Nanobody mutations against a KTSC domain

Target, a KTSC domain-containing protein from Alkalihalobacterium: MTLSYTTIDTENIESIAYDKTTKKFHVRFKTGEIFVYYAVTEQSYVSFMASNEKENYYLKMIKGKYEERKVS

Starting nanobody, numbered sequentially along the chain, as is the target: QVQLQESGGGLVQAGGSLRLSCTYSGQTDDILLMGWFRQAPGKERETVATIFFSDDGIQYADAVKGRFTISRDNAKDTVYLEMNSLKPEDTAVYYCASLDSRSIETHEFNWGQGTQVTVSS

Every structure and outcome here is a computational prediction, with no lab measurement behind it.

Trial 1. Applied to the starting binder, I104→D + T106→Q is predicted to be detrimental to binding. In CDR3, I104 lies against target Y18, E42, Y45 and V46, while T106 has no stable contact. The variant cannot be placed reliably. A carboxylate plausibly suits this largely nonpolar patch poorly, though the mutations are not separated. The starting design remains the incumbent, the best so far.

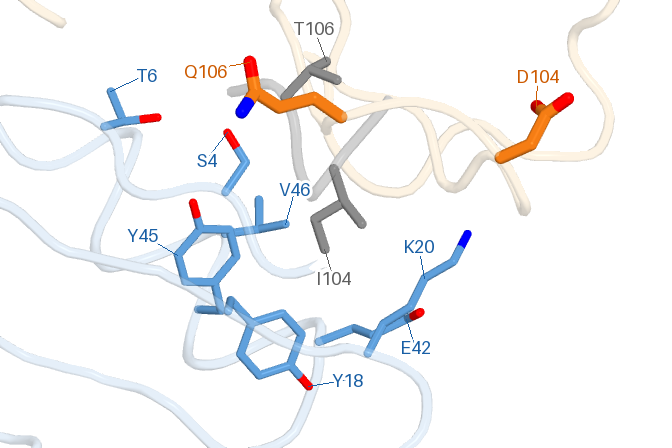
I104→D + T106→Q laid onto the earlier pose near target T6, Y18, E42, Y45 and V46, with old side chains gray, new ones orange and target residues blue. Dashes in these pictures mark polar contacts in a single prediction; the text follows the consensus of the predictions, so the two can differ.

Trial 2. For the E105→R variant, the predicted interface is weaker. Binder E105 rests against target K20, and with arginine the pose becomes uncertain. Putting a positive charge beside a lysine is a likely cause. The incumbent stays.

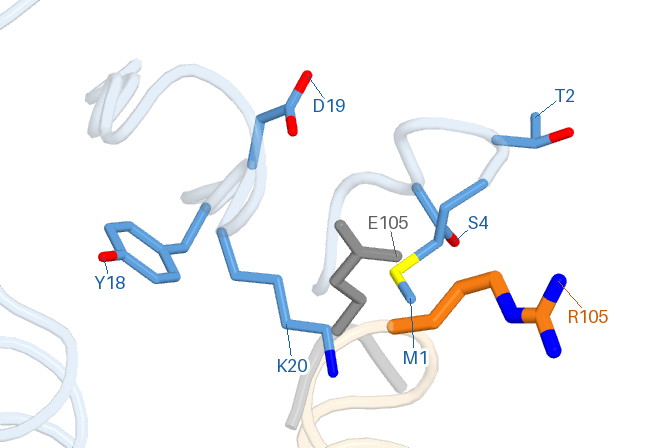
E105→R near target Y18, D19 and K20.

Trial 3. The modeled complex suggests that I104→L tightens binding greatly. Leucine keeps target Y18, E42 and Y45 and trades V46 for K20. Elsewhere, binder L99 gains target M49 and binder L32 loses target E42. Leucine is the same size as isoleucine but branches farther from the backbone, which may fit better among the tyrosine rings and the lysine's aliphatic stem. This becomes the incumbent.

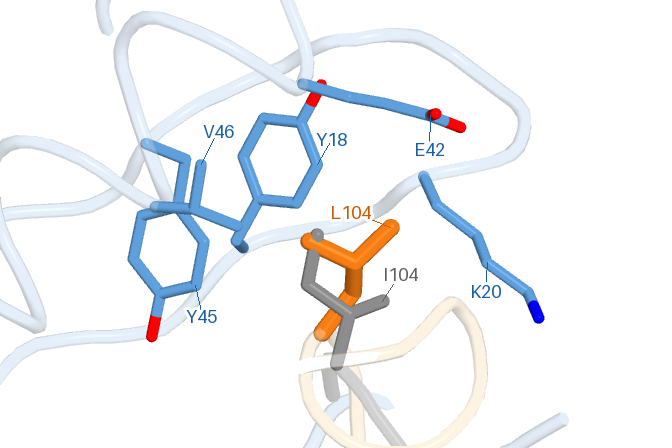
I104→L among target Y18, K20, E42, Y45 and V46.

Trial 4. Relative to the incumbent, E105→F is expected to bind far worse, and is dropped. The glutamate's contact with target K20 gives way to an unresolved binding mode. With both arginine and phenylalanine disfavored, negative charge seems more useful here than bulk.

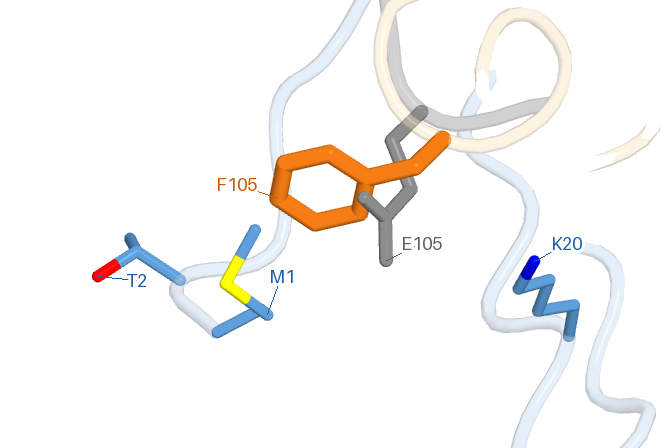
E105→F near target M1, T2 and K20.

Trial 5. S101→E + L104→V makes the binder a weaker predicted partner. Binder E101 keeps the backbone hydrogen bond to target K20 and adds a salt bridge to it, but sits near the like-charged target E42. Binder V104 reaches only target Y45, losing Y18, K20 and E42. The shorter side chain, the repulsion or both may outweigh the new bridge. Neither mutation is kept.

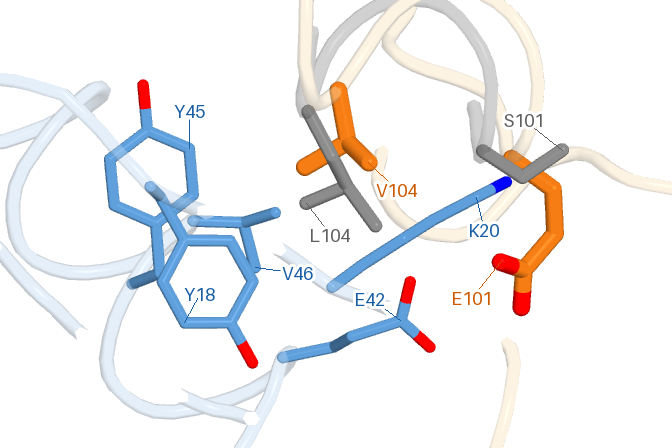
S101→E + L104→V near target Y18, K20, E42 and Y45.

Trial 6. F109→P is predicted to be strongly detrimental, and is discarded. Binder F109, in CDR3, covers M49 and A50 on the target helix, and the proline variant has no dependable placement. Proline removes the aromatic ring and constrains the backbone, and either could be responsible.

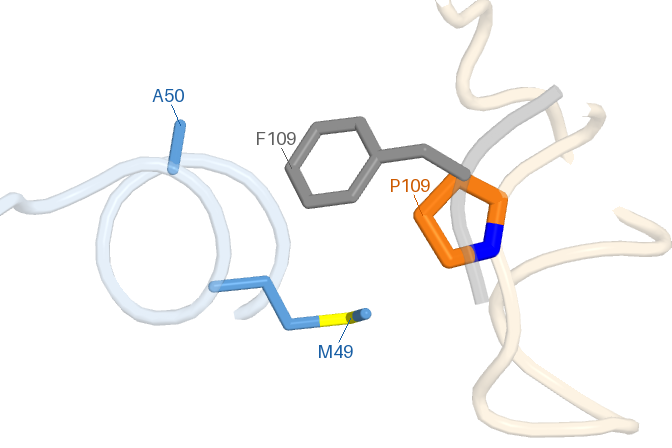
F109→P beside target M49 and A50.

Trial 7. For the L104→D variant, computed binding is much weaker. The leucine's contacts with target Y18, K20, E42 and Y45 are replaced by no trustworthy pose. Aspartate would bring a charge against aromatic rings and near the acidic E42, which could also account for trial 1. L104 stays.

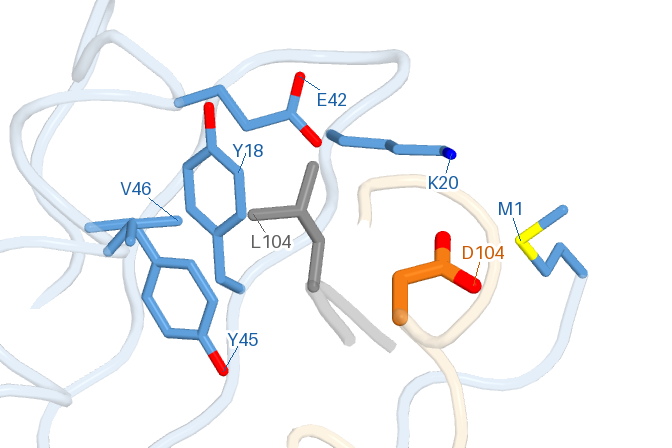
L104→D near target Y18, K20, E42 and Y45.

Trial 8. The modeled complex suggests that S101→Y + L104→I loosens binding. Binder Y101 keeps only the backbone hydrogen bond to target K20, and I104 shifts from K20 back to V46. Binder Q59 gains a hydrogen bond to target S47, but binder T47 loses one to target N52, and binder L32 and L33 leave target V46. Undoing trial 3 could explain the decline without any fault in the tyrosine. The incumbent stands.

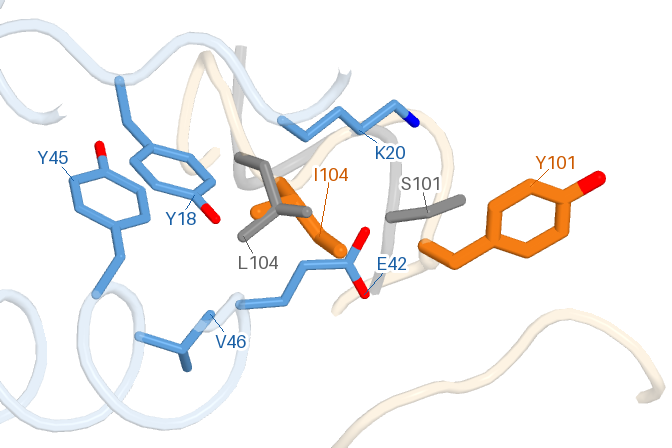
S101→Y + L104→I near target Y18, K20, Y45 and V46.

Trial 9. Against the incumbent, L33→T + L99→V is predicted to bind far worse. In CDR1, T33 still meets target V46, as the leucine does. In CDR3, V99 keeps V46 but loses target M49, and binder L32 also comes off V46. Two shorter side chains probably cover this nonpolar helix face less well, though their shares are unknown. Both are set aside.

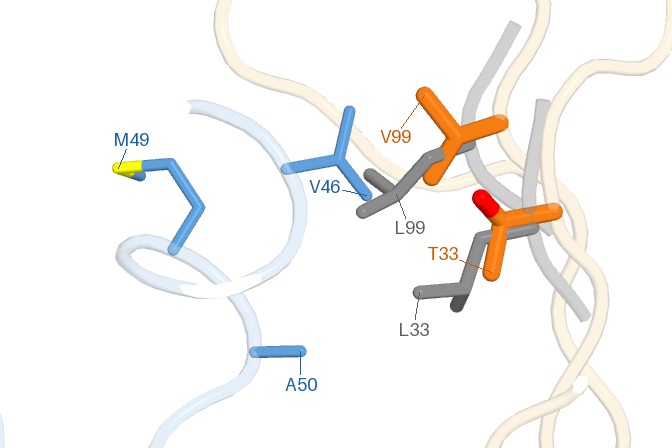
L33→T + L99→V facing target V46, M49 and A50.

Trial 10. M34→L + L99→F gives the binder a stronger predicted hold. Binder F99 keeps target V46 and M49 and adds Y45, while CDR1 position 34 has no lasting target contact with either residue. Binder H107 gains target Y18, binder L32 loses V46, and framework E44 comes near the like-charged target D9. The ring may fill the helix face better, but an indirect contribution from L34 cannot be excluded. Both mutations enter the incumbent.

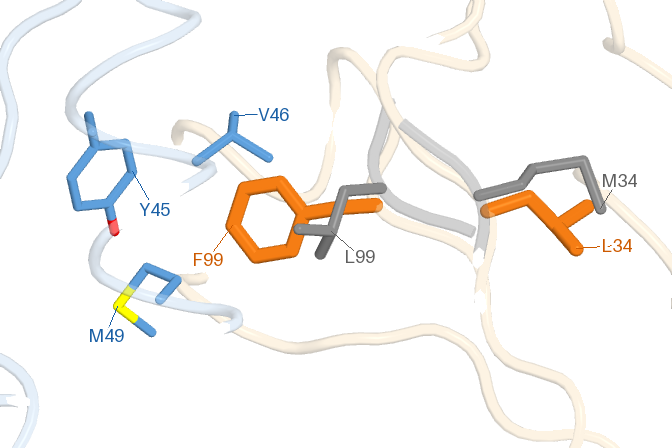
M34→L + L99→F with target Y45, V46 and M49.

Trial 11. Applied to this binder, H107→G is predicted to be beneficial. In CDR3, H107 hydrogen-bonds to target Y45 and the S4 backbone and contacts T6, A17 and Y18. Glycine only grazes T6, Y45 and M49, but the backbone of binder T106 gains a hydrogen bond to target T6. The lost contacts do not explain a gain; perhaps extra room or flexibility lets the loop settle better. G107 is carried forward.

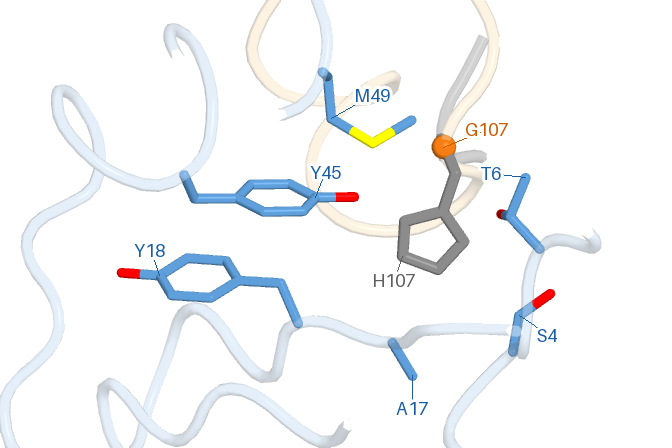
H107→G near target S4, T6, Y18, Y45 and M49.

Trial 12. For the L104→N variant, modeled binding falls sharply. Asparagine hydrogen-bonds to target E42 and keeps Y45 but gives up Y18 and K20, and binder E105 no longer lies against K20. Since asparagine is uncharged and near leucine in size, the site appears to need nonpolar surface that a hydrogen bond cannot replace. The incumbent is unchanged.

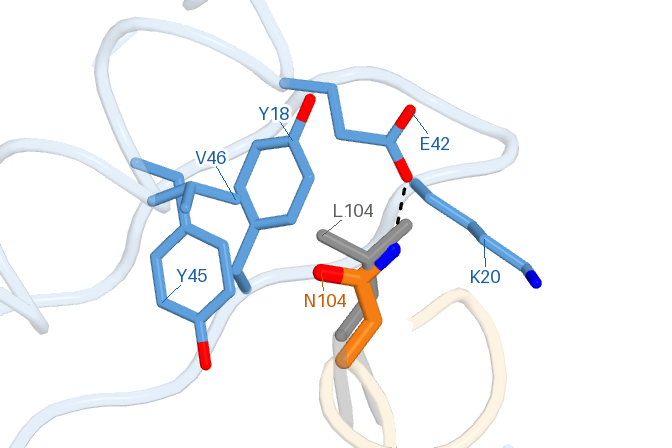
L104→N among target Y18, K20, E42 and Y45.

Trial 13. The modeled complex suggests that E105→W + G107→Y loosens binding greatly. Binder E105, which forms a salt bridge with target K20 in the incumbent, becomes a tryptophan touching target M1 instead. Binder Y107 contacts target T6, I16, Y45 and M49 and hydrogen-bonds to the S4 backbone, while binder T106 loses its bond to T6. Losing the charge pair and refilling position 107 may each contribute. Neither is retained.

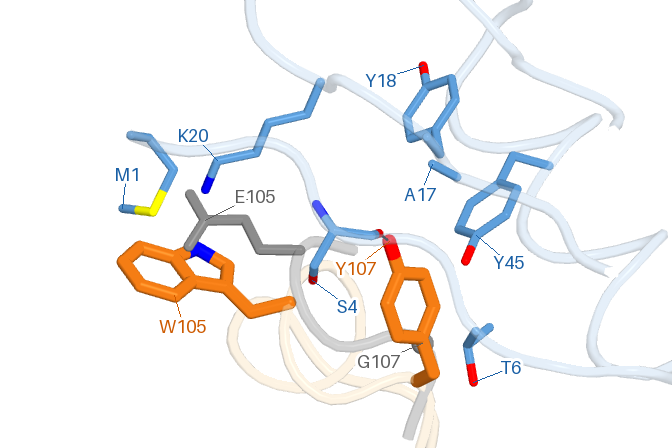
E105→W + G107→Y near target M1, S4, T6, K20 and Y45.

Trial 14. Relative to the incumbent, F109→M is expected to bind much worse. Methionine holds no persistent target contact where phenylalanine covers target M49 and A50. A flexible hydrophobic chain seems a poor substitute for a flat ring, and F109 stays.

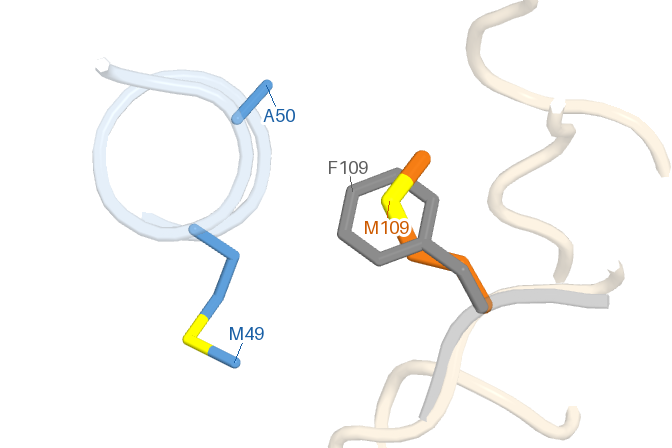
F109→M beside target M49 and A50.

Trial 15. F109→L makes predicted binding far weaker, and is not adopted. The phenylalanine's seat on target M49 and A50 gives way to an ill-defined complex. Proline, methionine and leucine all cost heavily, suggesting that the ring's breadth or shape matters beyond hydrophobicity.

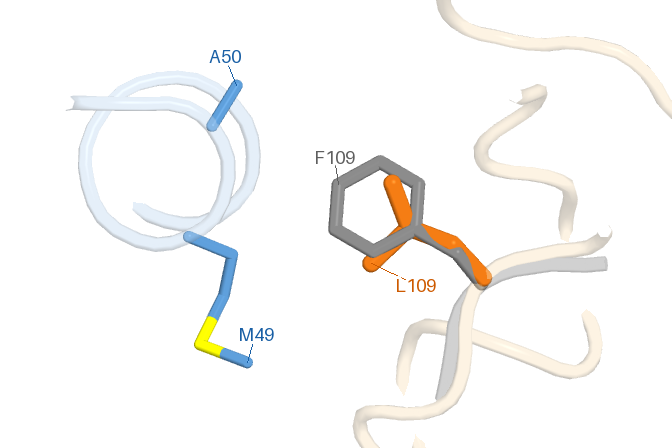
F109→L beside target M49 and A50.

Trial 16. T50→V is predicted to be roughly neutral. In CDR2, binder T50 just brushes target A50, and the similarly shaped valine makes no consistent contact. Binder L32 regains target V46 while binder F109 loses target A50. The threonine hydroxyl appears to contribute little, and the incumbent is kept.

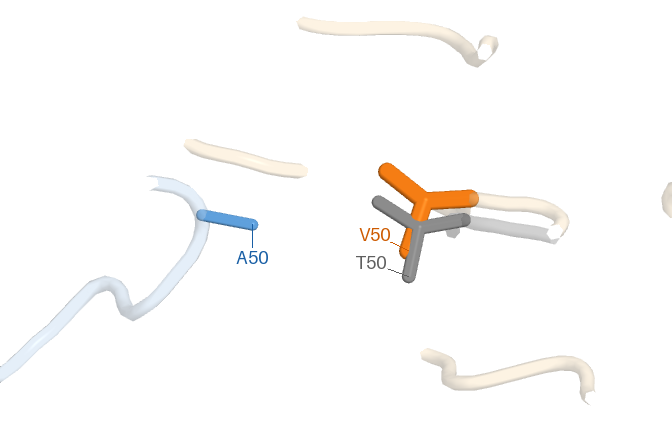
T50→V near target A50.

Trial 17. For the F99→Y + S103→R variant, computed binding is far weaker. Binder Y99 keeps target V46 but loses Y45 and M49, and position 103 moves from skimming target Y45 to skimming K20. Nearby, binder L104, E105 and T106 lose contacts with target Y18, K20 and T6, respectively. A hydroxyl on the nonpolar face or a positive charge near K20 could be unsettling CDR3. Both are dropped.

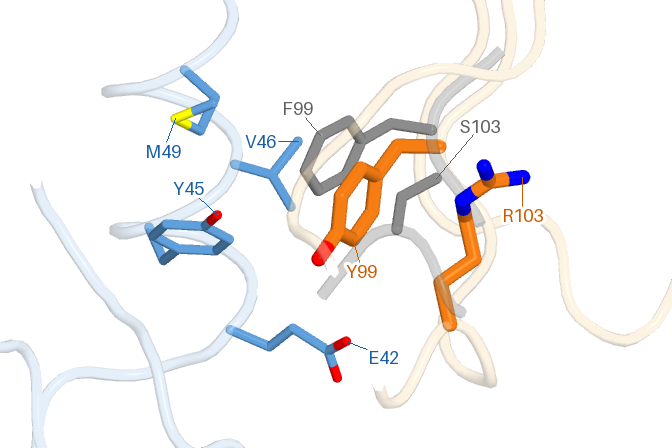
F99→Y + S103→R near target E42, Y45, V46 and M49.

Trial 18. The modeled complex suggests that D55→N + T106→N leaves binding about the same. CDR2 position 55 lightly touches target Q43 with either residue. Binder N106 keeps the hydrogen bond to target T6, which uses the binder's backbone and so probably depends little on the side chain. The incumbent holds.

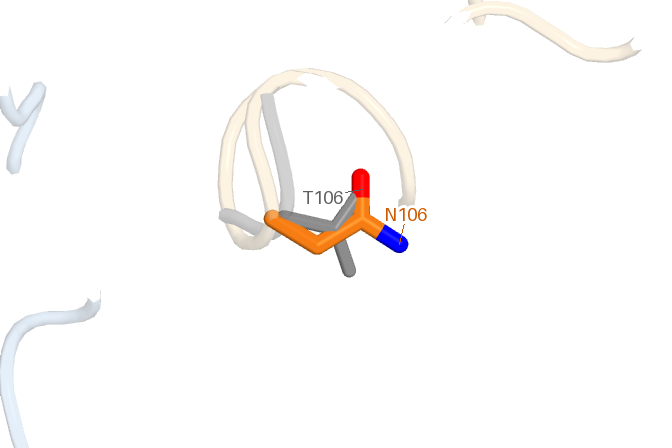
T106→N, with no target residue close enough to be drawn.

Trial 19. Relative to the incumbent, F52→W + D55→N is expected to bind about the same. In CDR2, W52 lies against target Q43 and V46 as phenylalanine does, while N55 loses the faint contact with Q43. The larger ring seems tolerated but finds no new partner. The pair is not carried forward.

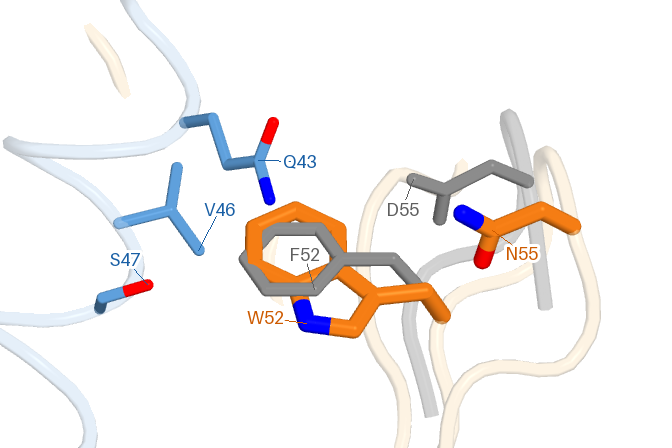
F52→W + D55→N near target Q43, V46 and S47.

The best design is the incumbent from trial 11, carrying M34→L + L99→F + I104→L + H107→G. It has a confidently modeled interface and is predicted to bind far better than the start.

Final sequence: QVQLQESGGGLVQAGGSLRLSCTYSGQTDDILLLGWFRQAPGKERETVATIFFSDDGIQYADAVKGRFTISRDNAKDTVYLEMNSLKPEDTAVYYCASFDSRSLETGEFNWGQGTQVTVSS

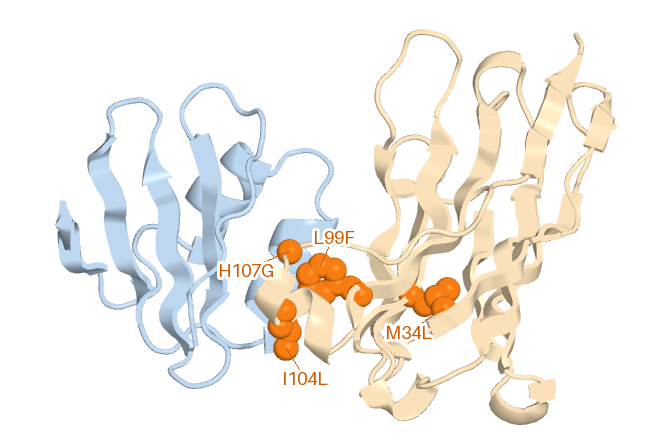
The final complex, with the target pale blue, the binder pale orange and side chains that differ from the start as orange spheres.

The predictions favor a binder that covers the target helix from E42 to A50, and neighboring Y18 and K20, mainly with CDR3. They favor leucine at binder 104, against target Y18, K20, E42 and Y45, and phenylalanine at 109, over target M49 and A50. Glutamate at 105 pairs with target K20. Phenylalanine at 99 spans target Y45, V46 and M49, though its gain comes together with L34. Glycine is preferred at 107, where it accompanies a backbone hydrogen bond from binder 106 to target T6.

Outside CDR3, binder L33 meets target V46, and either phenylalanine or tryptophan at 52 covers target Q43 and V46. Framework T47 hydrogen-bonds to target A50 and N52, but its importance is untested. Binder 50, 55 and 106 tolerate the conservative changes tried.

The predictions disfavor polar, charged or β-branched residues at 104, loss of the acid at 105, non-aromatic residues at 109 and a bulky ring at 107. Shortening 33 and 99 together, or pairing Y99 with R103, also fares badly. An added hydrogen bond or salt bridge does not rescue any variant that gives up the leucine's fit at 104.